Designing a nanobody against an IraD/Gp25-like protein

Good morning. Our target today is an IraD/Gp25-like domain-containing protein from the Vibrio harveyi group, and the sequence we have may be just one domain of it. The name points to gp25, a baseplate component of bacteriophage T4. Here is the chain.

Target sequence: MNNALKLFDYGYNAQLVDDIKQSIFAIIFTSKGEKIYMPEYGANALDYIDKPHYECQQLMVAISEQVAEYEPRVKLSTIDVITGDSLTVGKIAISMSFKIMPLNVYTSLVFSDTGTVTTA

The site we care about combines two kinds of surface. One is a helical stretch running from His53 through Tyr54, Gln57, Gln58, Met60 and Val61 to Ser64. The other is strand, with Leu76, Ser77 and Ile79. So there is a greasy patch around Met60, Val61 and Ile79, with more polar residues along the helix beside it.

The binder is a nanobody, a single antibody domain that makes most of its contacts through three loops, the CDRs. I number it straight along the chain, not by an antibody scheme.

Starting binder: QVKLEESGGGLVQAGGSLRLSCAASGSIDSDFIMGWFRQAPGKEREFVADIELSDGKTYYADSVKGRFTIYRDNYKNTVYLQMNSLKPEDTAVYYCNAFSKTSLSLYWGQGTQVTVSS

Computed backbone of the complex, before any changes:
């Protein structure tokens, strides 16, 4: 993460960015089978809260594959999983940097199991 | 391309100590997780410990907590596993690994034998 990555000011771009945030949030936290018409959709990050730390590698790969398949408006650059004592609120969060292809800009966001999406 | 070279294995009596080293060469940076797994004969490879290179946070398998310490050299791409109070059940081949959070690539060393005699 670095200070050179910025979102454009809101306005006509804000709806697109909010839609992408919601889409990625759903990808991260939906379990396969929950979305009836897309049974393979979702990375189910909540399943990893109580698992050994090394399984976070599997979660990072799963999220990357899911975003590539189900949110083509972004191109993932980096991903990290934050759990346990590293969180002040919630039990798991996903830190991601990605390019928003329609806007040609990079952003860094943290997606928390509490439902919040914050800038990193 | 990352290459991992383990060293420091050997024969030690129960209650003794060993320090394993894993030297990484190639394109390694702070976006890596480095760690150790072990495999005893006839058993599946199991997690021992790892360290996040970005902030130094460490994680341990329950079977080694309090006895093993993983740490890194701040000036080298080298990670150490200090193993204290060794038990015969710690006998295994110990493998270093590295995982890139950027490329999502996983790298393994060739392993080093640790044998703990009773």
């Amino acid at each position: 993460m670095n200070n050179a990555l910025k979102l454009f000011d809101y306005g006509y771009n804000a709806q697109l960015v909010d839609d992408i945030k919601q889409s990625i949030f759903a990808i991260i936290f939906t379990s396969k089978g929950e979305k009836i018409y897309m049974p393979e959709y979702g990375a189910n990050a909540l399943d990893y809260i109580d698992k050994p730390h090394y399984e976070c590698q599997q979660l990072m790969v799963a999220i990357s594959e899911q975003v590539a398949e189900y949110e083509p408006r972004v191109k993932l650059s980096t991903i990290d999983v934050i759990t346990g004592d590293s969180l002040t609120v919630g039990k798991i969060a996903i830190s991601m940097s990605f390019k928003i292809m329609p806007l040609n800009v990079y952003t860094s966001l943290v997606f928390s199991d509490t439902g919040t999406v914050t800038t990193a | 391309q990352v290459k991992l070279e383990e060293s420091g294995g050997g024969l030690v009596q129960a209650g003794g100590s060993l320090r394993l080293s894993c030297a990484a060469s190639g394109s390694i940076d702070s976006d890596f997780i480095m760690g150790w797994f072990r495999q005893a004969p006839g058993k599946e490879r199991e997690f021992v410990a790892d360290i996040e290179l970005s902030d130094g946070k460490t994680y341990y398998a329950d079977s080694v907590k309090g006895r093993f310490t993983i740490y890194r050299d701040n000036y080298k791409n080298t990670v150490y596993l200090q193993m204290n109070s060794l038990k015969p059940e710690d006998t295994a081949v110990y493998y270093c690994n590295a995982f890139s959070k950027t490329s999502l690539s996983l790298y393994w060393g060739q392993g080093t034998q640790v044998t703990v005699s009773s």

At the start, CDR3 covers the greasy patch: binder Phe99 sits against target Gln57, Met60 and Val61, and binder Leu104 against Met60, Val61 and Ile79. Binder Lys101 forms a salt bridge with target Asp80. In CDR2, Asp50 and Glu52 each hydrogen-bond to target His53, which also touches binder Ile33 and Tyr59. Framework residues Phe37 and Phe47 rest on target Tyr54.

A word on evidence: every effect I report rests on how a structure prediction model rates the interface, and the poses are computed too, so nothing here is measured. Each design changes the running best, and we ask whether the change should be kept.

The first design makes two swaps in CDR2, p.Asp50His and p.Glu52Leu, and one in CDR3, p.Lys101Tyr. If I had to sum up the trio in a word, it'd be worse, as predicted. The starting binder stays the running best. Before, the two acids reach target His53 and Lys101 pairs with target Asp80. Afterwards the model can't place the binder reliably, so there are no new contacts to read. Losing three charged partners at once is a plausible reason, though we can't say which loss matters most.

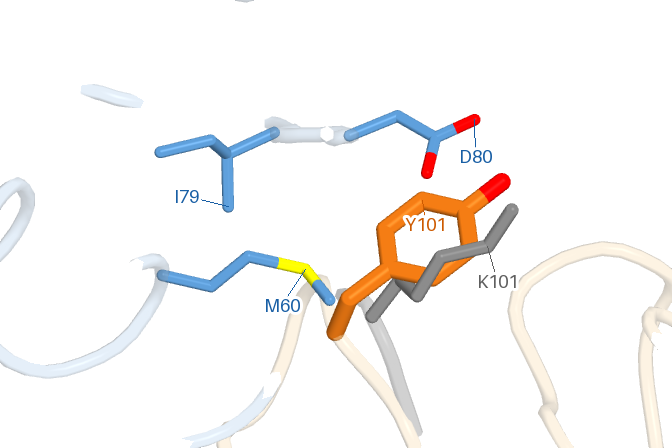
Close-up of p.Lys101Tyr laid onto the earlier design's pose, old side chain gray, new one orange, and target residues Met60, Ile79 and Asp80 blue. In every panel, a dashed line is a polar contact in that particular model; a bond that most other predictions lack is treated as absent in the text.

Next comes a single swap near the end of CDR3, p.Leu106Lys. Predicted binding vs. the running best: advantage to the variant. Lys106 is carried forward. Leu106 hardly meets target Gln57, whereas Lys106 lies against it, perhaps because a long, polar-tipped chain suits a polar neighbor. Elsewhere, binder Lys57 gains a hydrogen bond to target Ser86, while Asp50 loses its bond to target His53.

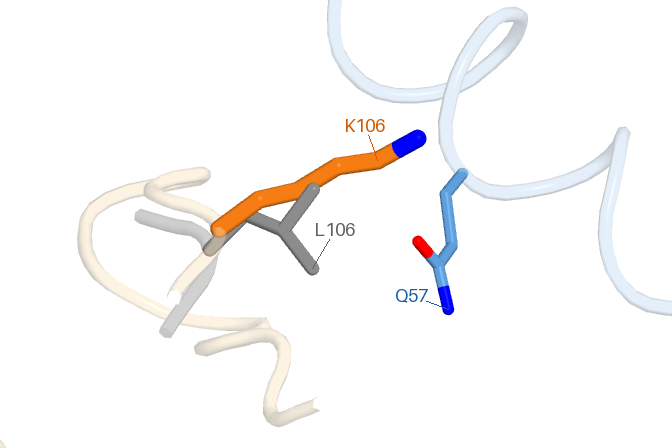
Close-up of p.Leu106Lys, with target residue Gln57 drawn.

The following design combines p.Lys57Glu in CDR2 with p.Lys101Arg and p.Leu104Phe in CDR3. This variant probably binds much less strongly, by prediction, and the running best keeps its place. It had Lys57 bonded to target Ser86, Lys101 paired with target Asp80, and Leu104 against target Met60 and Val61. In the variant, none of these can be traced with confidence. Arg101 keeps its positive charge, so suspicion falls more on the reversed charge at 57 or the bulkier ring at 104, but nothing here separates them.

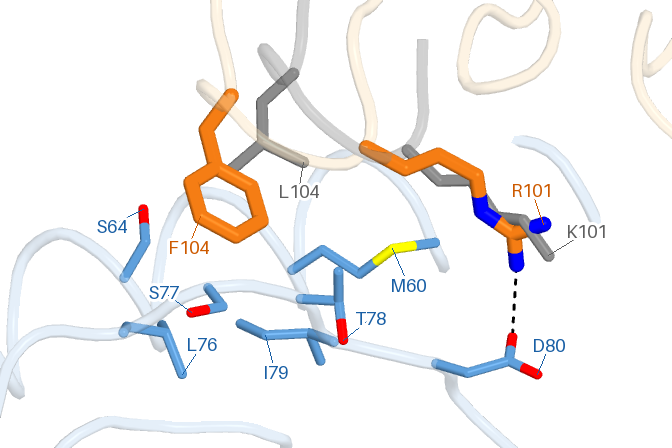
Close-up of p.Leu104Phe and p.Lys101Arg, with target residues Met60, Ser64, Leu76, Ser77, Thr78, Ile79 and Asp80 drawn.

Now three swaps within CDR3: p.Asn97Arg, p.Leu104Ile and p.Lys106Ile. The sequence containing them is predicted to bind the target far more tightly, and all three are carried forward. Asn97 only grazes target Gln57; Arg97 hydrogen-bonds to Gln57 and to the backbone of target Tyr54. Ile104 keeps Met60 and Val61 and adds Ser64, Leu76 and Ile79. Ile106 trades Gln57 for target Gln58 and Val61. Asp50 also regains its bond to target His53, and Phe47 now touches that histidine. The salt bridge from Lys101 and the bond from Lys57 both disappear. The likely gain is more greasy contact plus new polar anchoring, shared among three swaps we can't rank.

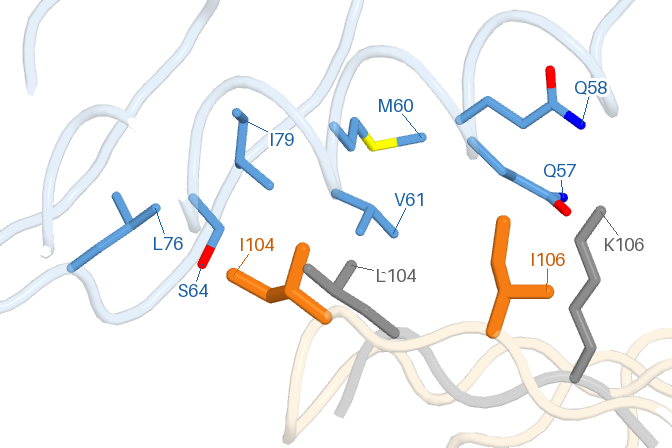
Close-up of p.Leu104Ile and p.Lys106Ile, with target residues Gln57, Gln58, Met60, Val61, Ser64, Leu76 and Ile79 drawn.

Back to CDR2 for p.Asp50Gln and p.Tyr59His, joined by p.Phe99Tyr in CDR3. Honestly, this mutant looks like a step backward in the predictions, and it is set aside. The binder moves to a different pose. Asp50 and Tyr59 had met target His53; now Gln50 hydrogen-bonds to the backbone of target Tyr106 and touches its side chain, and His59 touches Tyr106 too. Phe99 had covered Gln57, Met60 and Val61, while Tyr99 lies against target Leu103 and Val105. Gln50 lacks the negative charge that may favor His53, but the shift belongs to all three swaps together.

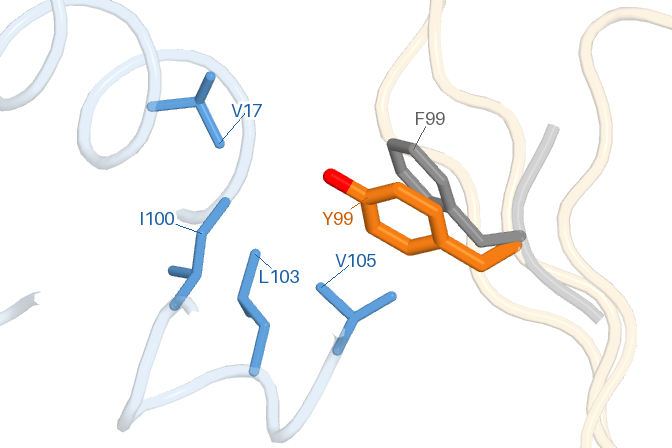
Close-up of p.Phe99Tyr, the old binder laid onto the new pose, with target residues Val17, Ile100, Leu103 and Val105 drawn.

The next design tries p.Asp50Tyr and p.Tyr59Ser in CDR2, with p.Ser105Val in CDR3. If these swaps are made, the prediction is that the binder will bind the target much worse. The running best is unchanged. Asp50 and Tyr59 both work on target His53, and their replacements hold no lasting contact with the target. Phe47 lets go of that histidine as well. Position 105 just brushes target Val61 either way. Losing the acid at 50 and the large side chain at 59 could together leave His53 uncovered.

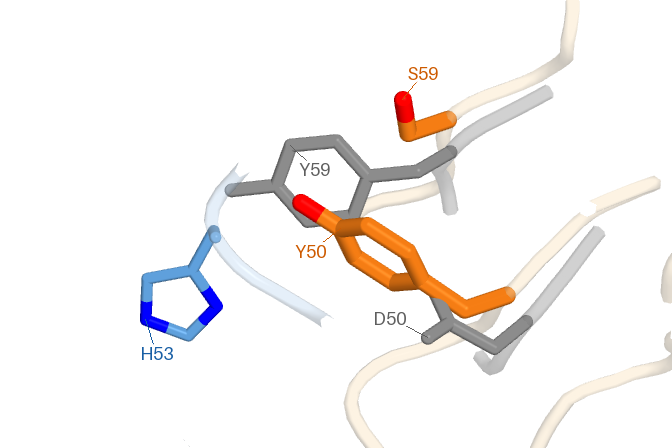
Close-up of p.Asp50Tyr and p.Tyr59Ser, with target residue His53 drawn.

Here is a pair of arginines: p.Tyr59Arg in CDR2 and p.Ser105Arg in CDR3. If I had to sum up the pair in a word, it'd be better, going by the prediction. Both are carried forward. Arg59 lies against target His53 just as Tyr59 did, and Arg105 still only skims target Val61. The listed contacts don't explain the gain, and neither swap can claim it alone.

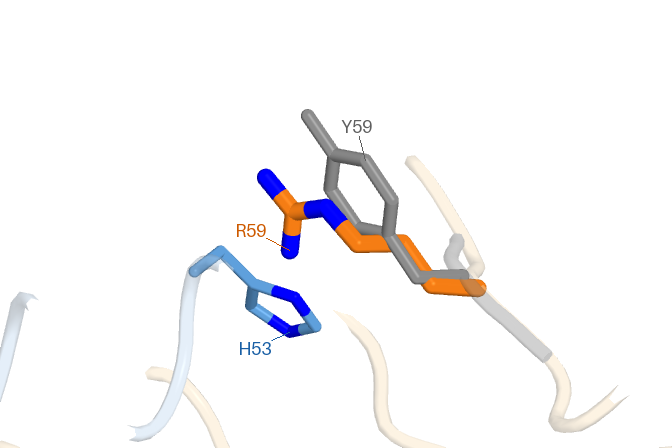
Close-up of p.Tyr59Arg, with target residue His53 drawn.

A single swap in CDR3 follows, p.Ile104Ser. Predicted binding vs. the running best: a large advantage to the running best, which therefore stands. Ile104 touches Met60, Val61, Ser64, Leu76 and Ile79 on the target, and with Ser104 the model finds no dependable pose. Serine is small and polar, so it probably can't fill a greasy spot like this one.

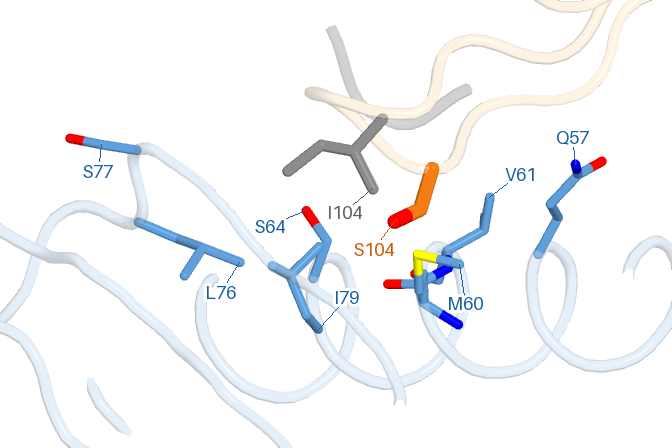
Close-up of p.Ile104Ser laid onto the earlier design's pose, with target residues Gln57, Met60, Val61, Ser64, Leu76, Ser77 and Ile79 drawn.

Two positions along, we have p.Ile106Tyr. The variant probably binds far less strongly, according to the model, and Ile106 is retained. That isoleucine rests on target Gln58 and Val61; with tyrosine there, the predicted complex loses its definition. Tyrosine is larger and carries a hydroxyl, and either feature may be unwelcome.

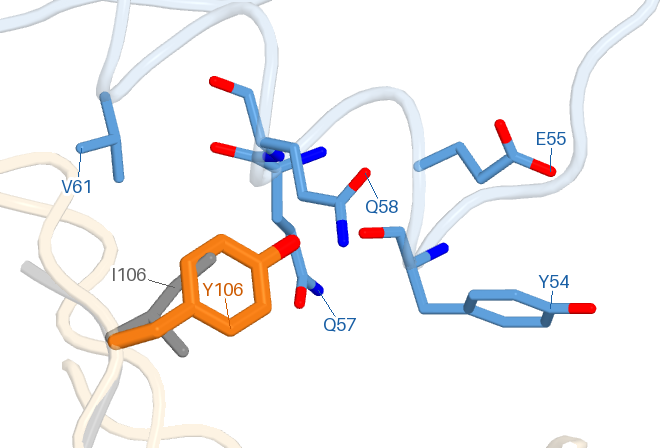
Close-up of p.Ile106Tyr laid onto the earlier design's pose, with target residues Tyr54, Glu55, Gln57, Gln58 and Val61 drawn.

Also in CDR3, p.Phe99Trp exchanges one aromatic for another. The sequence containing it is predicted to bind the target far more loosely, so Phe99 remains. Phenylalanine lies across target Gln57, Met60 and Val61, and no trustworthy arrangement replaces that. Since tryptophan is also aromatic and greasy, its extra size is the likelier problem.

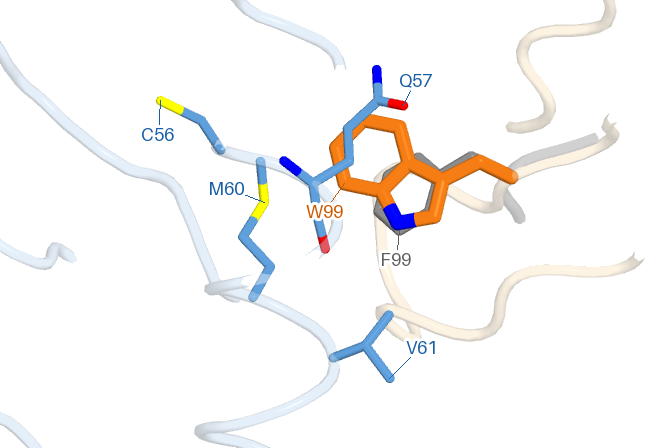
Close-up of p.Phe99Trp laid onto the earlier design's pose, with target residues Cys56, Gln57, Met60 and Val61 drawn.

We return to 106 with p.Ile106Met. Honestly, this mutant looks like a big step backward on prediction, and the running best holds. Ile106 had target Gln58 and Val61; the model can't say with confidence what Met106 touches. Methionine is greasy too, so greasiness alone doesn't seem to be enough, and the contacts don't tell us what else is needed.

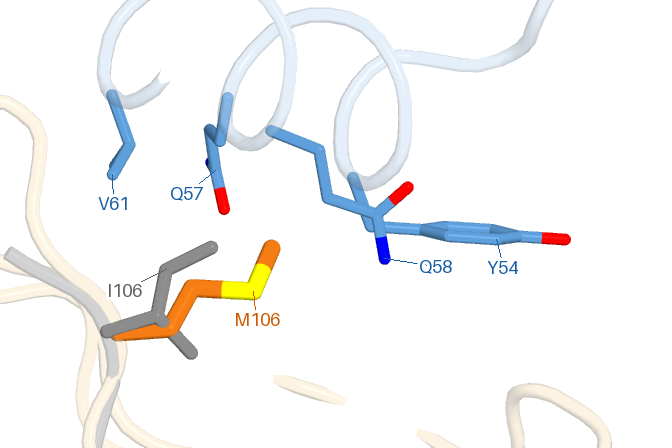
Close-up of p.Ile106Met laid onto the earlier design's pose, with target residues Tyr54, Gln57, Gln58 and Val61 drawn.

Next, two CDR3 swaps together, p.Arg97Thr and p.Phe99Leu. If they are made, the model expects the binder to bind the target far worse, and neither is kept. Arg97 hydrogen-bonds to target Gln57 and the Tyr54 backbone, while Phe99 covers Gln57, Met60 and Val61. Neither set of contacts can be confirmed in the variant. Threonine is shorter and uncharged, and leucine lacks the ring, so either change might do the damage.

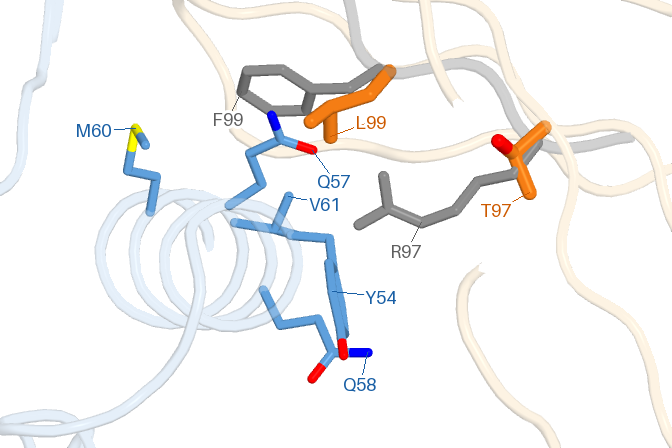
Close-up of p.Phe99Leu and p.Arg97Thr laid onto the earlier design's pose, with target residues Tyr54, Gln57, Gln58, Met60 and Val61 drawn.

Now position 97 alone, with p.Arg97Asn, which restores the starting residue. If I had to sum it up in a word, it'd be worse, and by a wide margin in the prediction. Arg97 stays. Its bonds to target Gln57 and the Tyr54 backbone have no reliable successor. Asparagine is polar as well, but shorter and uncharged, so it may not reach the same partners.

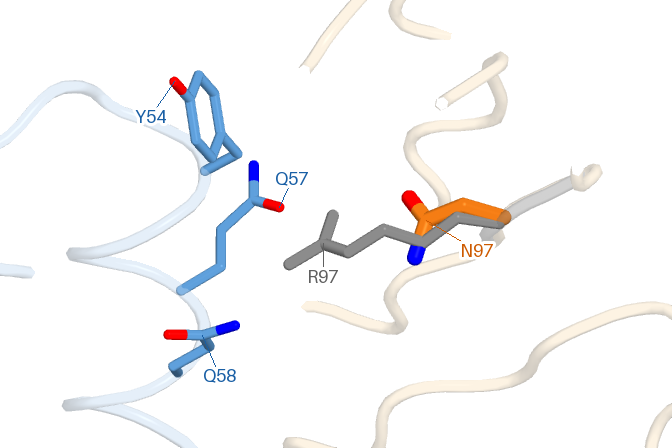
Close-up of p.Arg97Asn laid onto the earlier design's pose, with target residues Tyr54, Gln57 and Gln58 drawn.

In CDR2, p.Arg59Gln swaps one long polar side chain for another. Predicted binding vs. the running best: a tie, or close to it. Arg59 is kept. Both side chains lie against target His53, and Gln59 adds a hydrogen bond to it. That extra bond brings no clear gain, and a positive charge doesn't appear essential here.

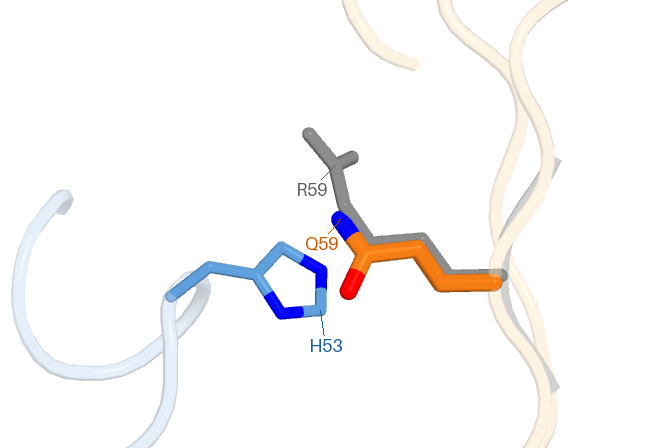
Close-up of p.Arg59Gln, with target residue His53 drawn.

Another CDR3 pair is p.Arg97Ile with p.Phe99Arg. The variant probably binds much less strongly, the model suggests, and the running best is untouched. The polar anchor at 97 becomes greasy, and the ring over target Gln57, Met60 and Val61 becomes charged. No convincing pose comes out. Both changes seem mismatched to what they face, but they can't be judged separately.

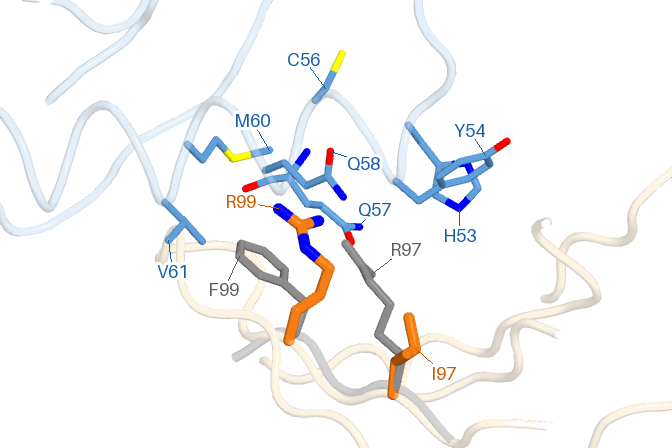
Close-up of p.Phe99Arg and p.Arg97Ile laid onto the earlier design's pose, with target residues His53, Tyr54, Cys56, Gln57, Gln58, Met60 and Val61 drawn.

Then p.Arg97Leu, on its own. The sequence containing it is predicted to bind the target far more loosely, and Arg97 is kept once more. Leucine can't form the side-chain hydrogen bonds that arginine makes to target Gln57 and the Tyr54 backbone, which probably explains why the modelled interface falls apart.

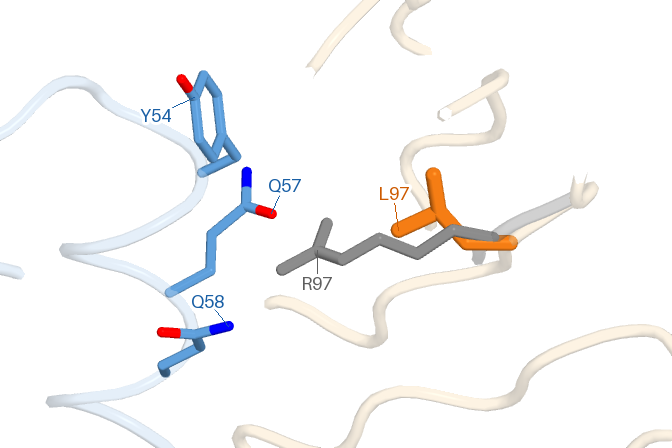
Close-up of p.Arg97Leu laid onto the earlier design's pose, with target residues Tyr54, Gln57 and Gln58 drawn.

That closes the series. The overall best is the design that gained Arg59 and Arg105, on top of Arg97, Ile104 and Ile106. It is predicted to bind far better than the starting binder, in a pose the model is confident about.

Final binder: QVKLEESGGGLVQAGGSLRLSCAASGSIDSDFIMGWFRQAPGKEREFVADIELSDGKTRYADSVKGRFTIYRDNYKNTVYLQMNSLKPEDTAVYYCRAFSKTSIRIYWGQGTQVTVSS

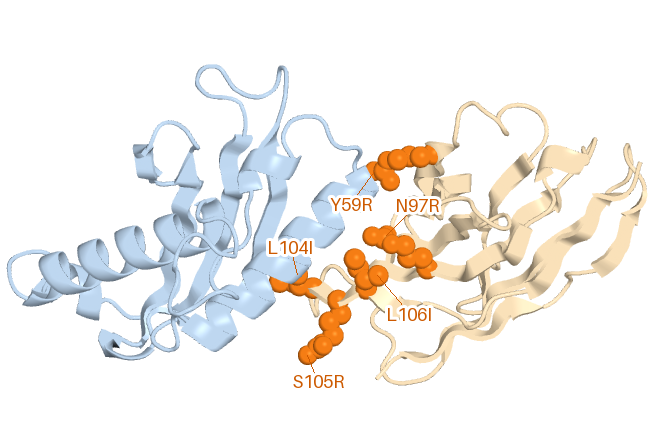
The whole final complex, target pale blue and binder pale orange, with the side chains that differ from the start as orange spheres.

So what does this target want from a binder? The predictions favor a greasy CDR3 core flanked by polar contacts. At 104, they favor isoleucine over the patch from Met60 to Ile79; serine fails alone, and phenylalanine fails only in company. At 99, keep phenylalanine: tryptophan fails alone, while tyrosine, leucine and arginine all fail alongside other swaps. At 106, isoleucine does best in the final setting, where tyrosine and methionine both fail, even though lysine helped earlier.

At 97, use arginine for target Gln57 and the Tyr54 backbone; asparagine and leucine each fail alone. Facing His53, aspartate at 50 looks worth keeping, though its replacements were only ever tried in groups. Position 59 is more forgiving, with arginine and glutamine about equal. The salt bridge from Lys101 to Asp80 seems dispensable, since the best designs do without it. Above all, avoid trimming or enlarging the CDR3 core, and avoid giving up the arginine beside it.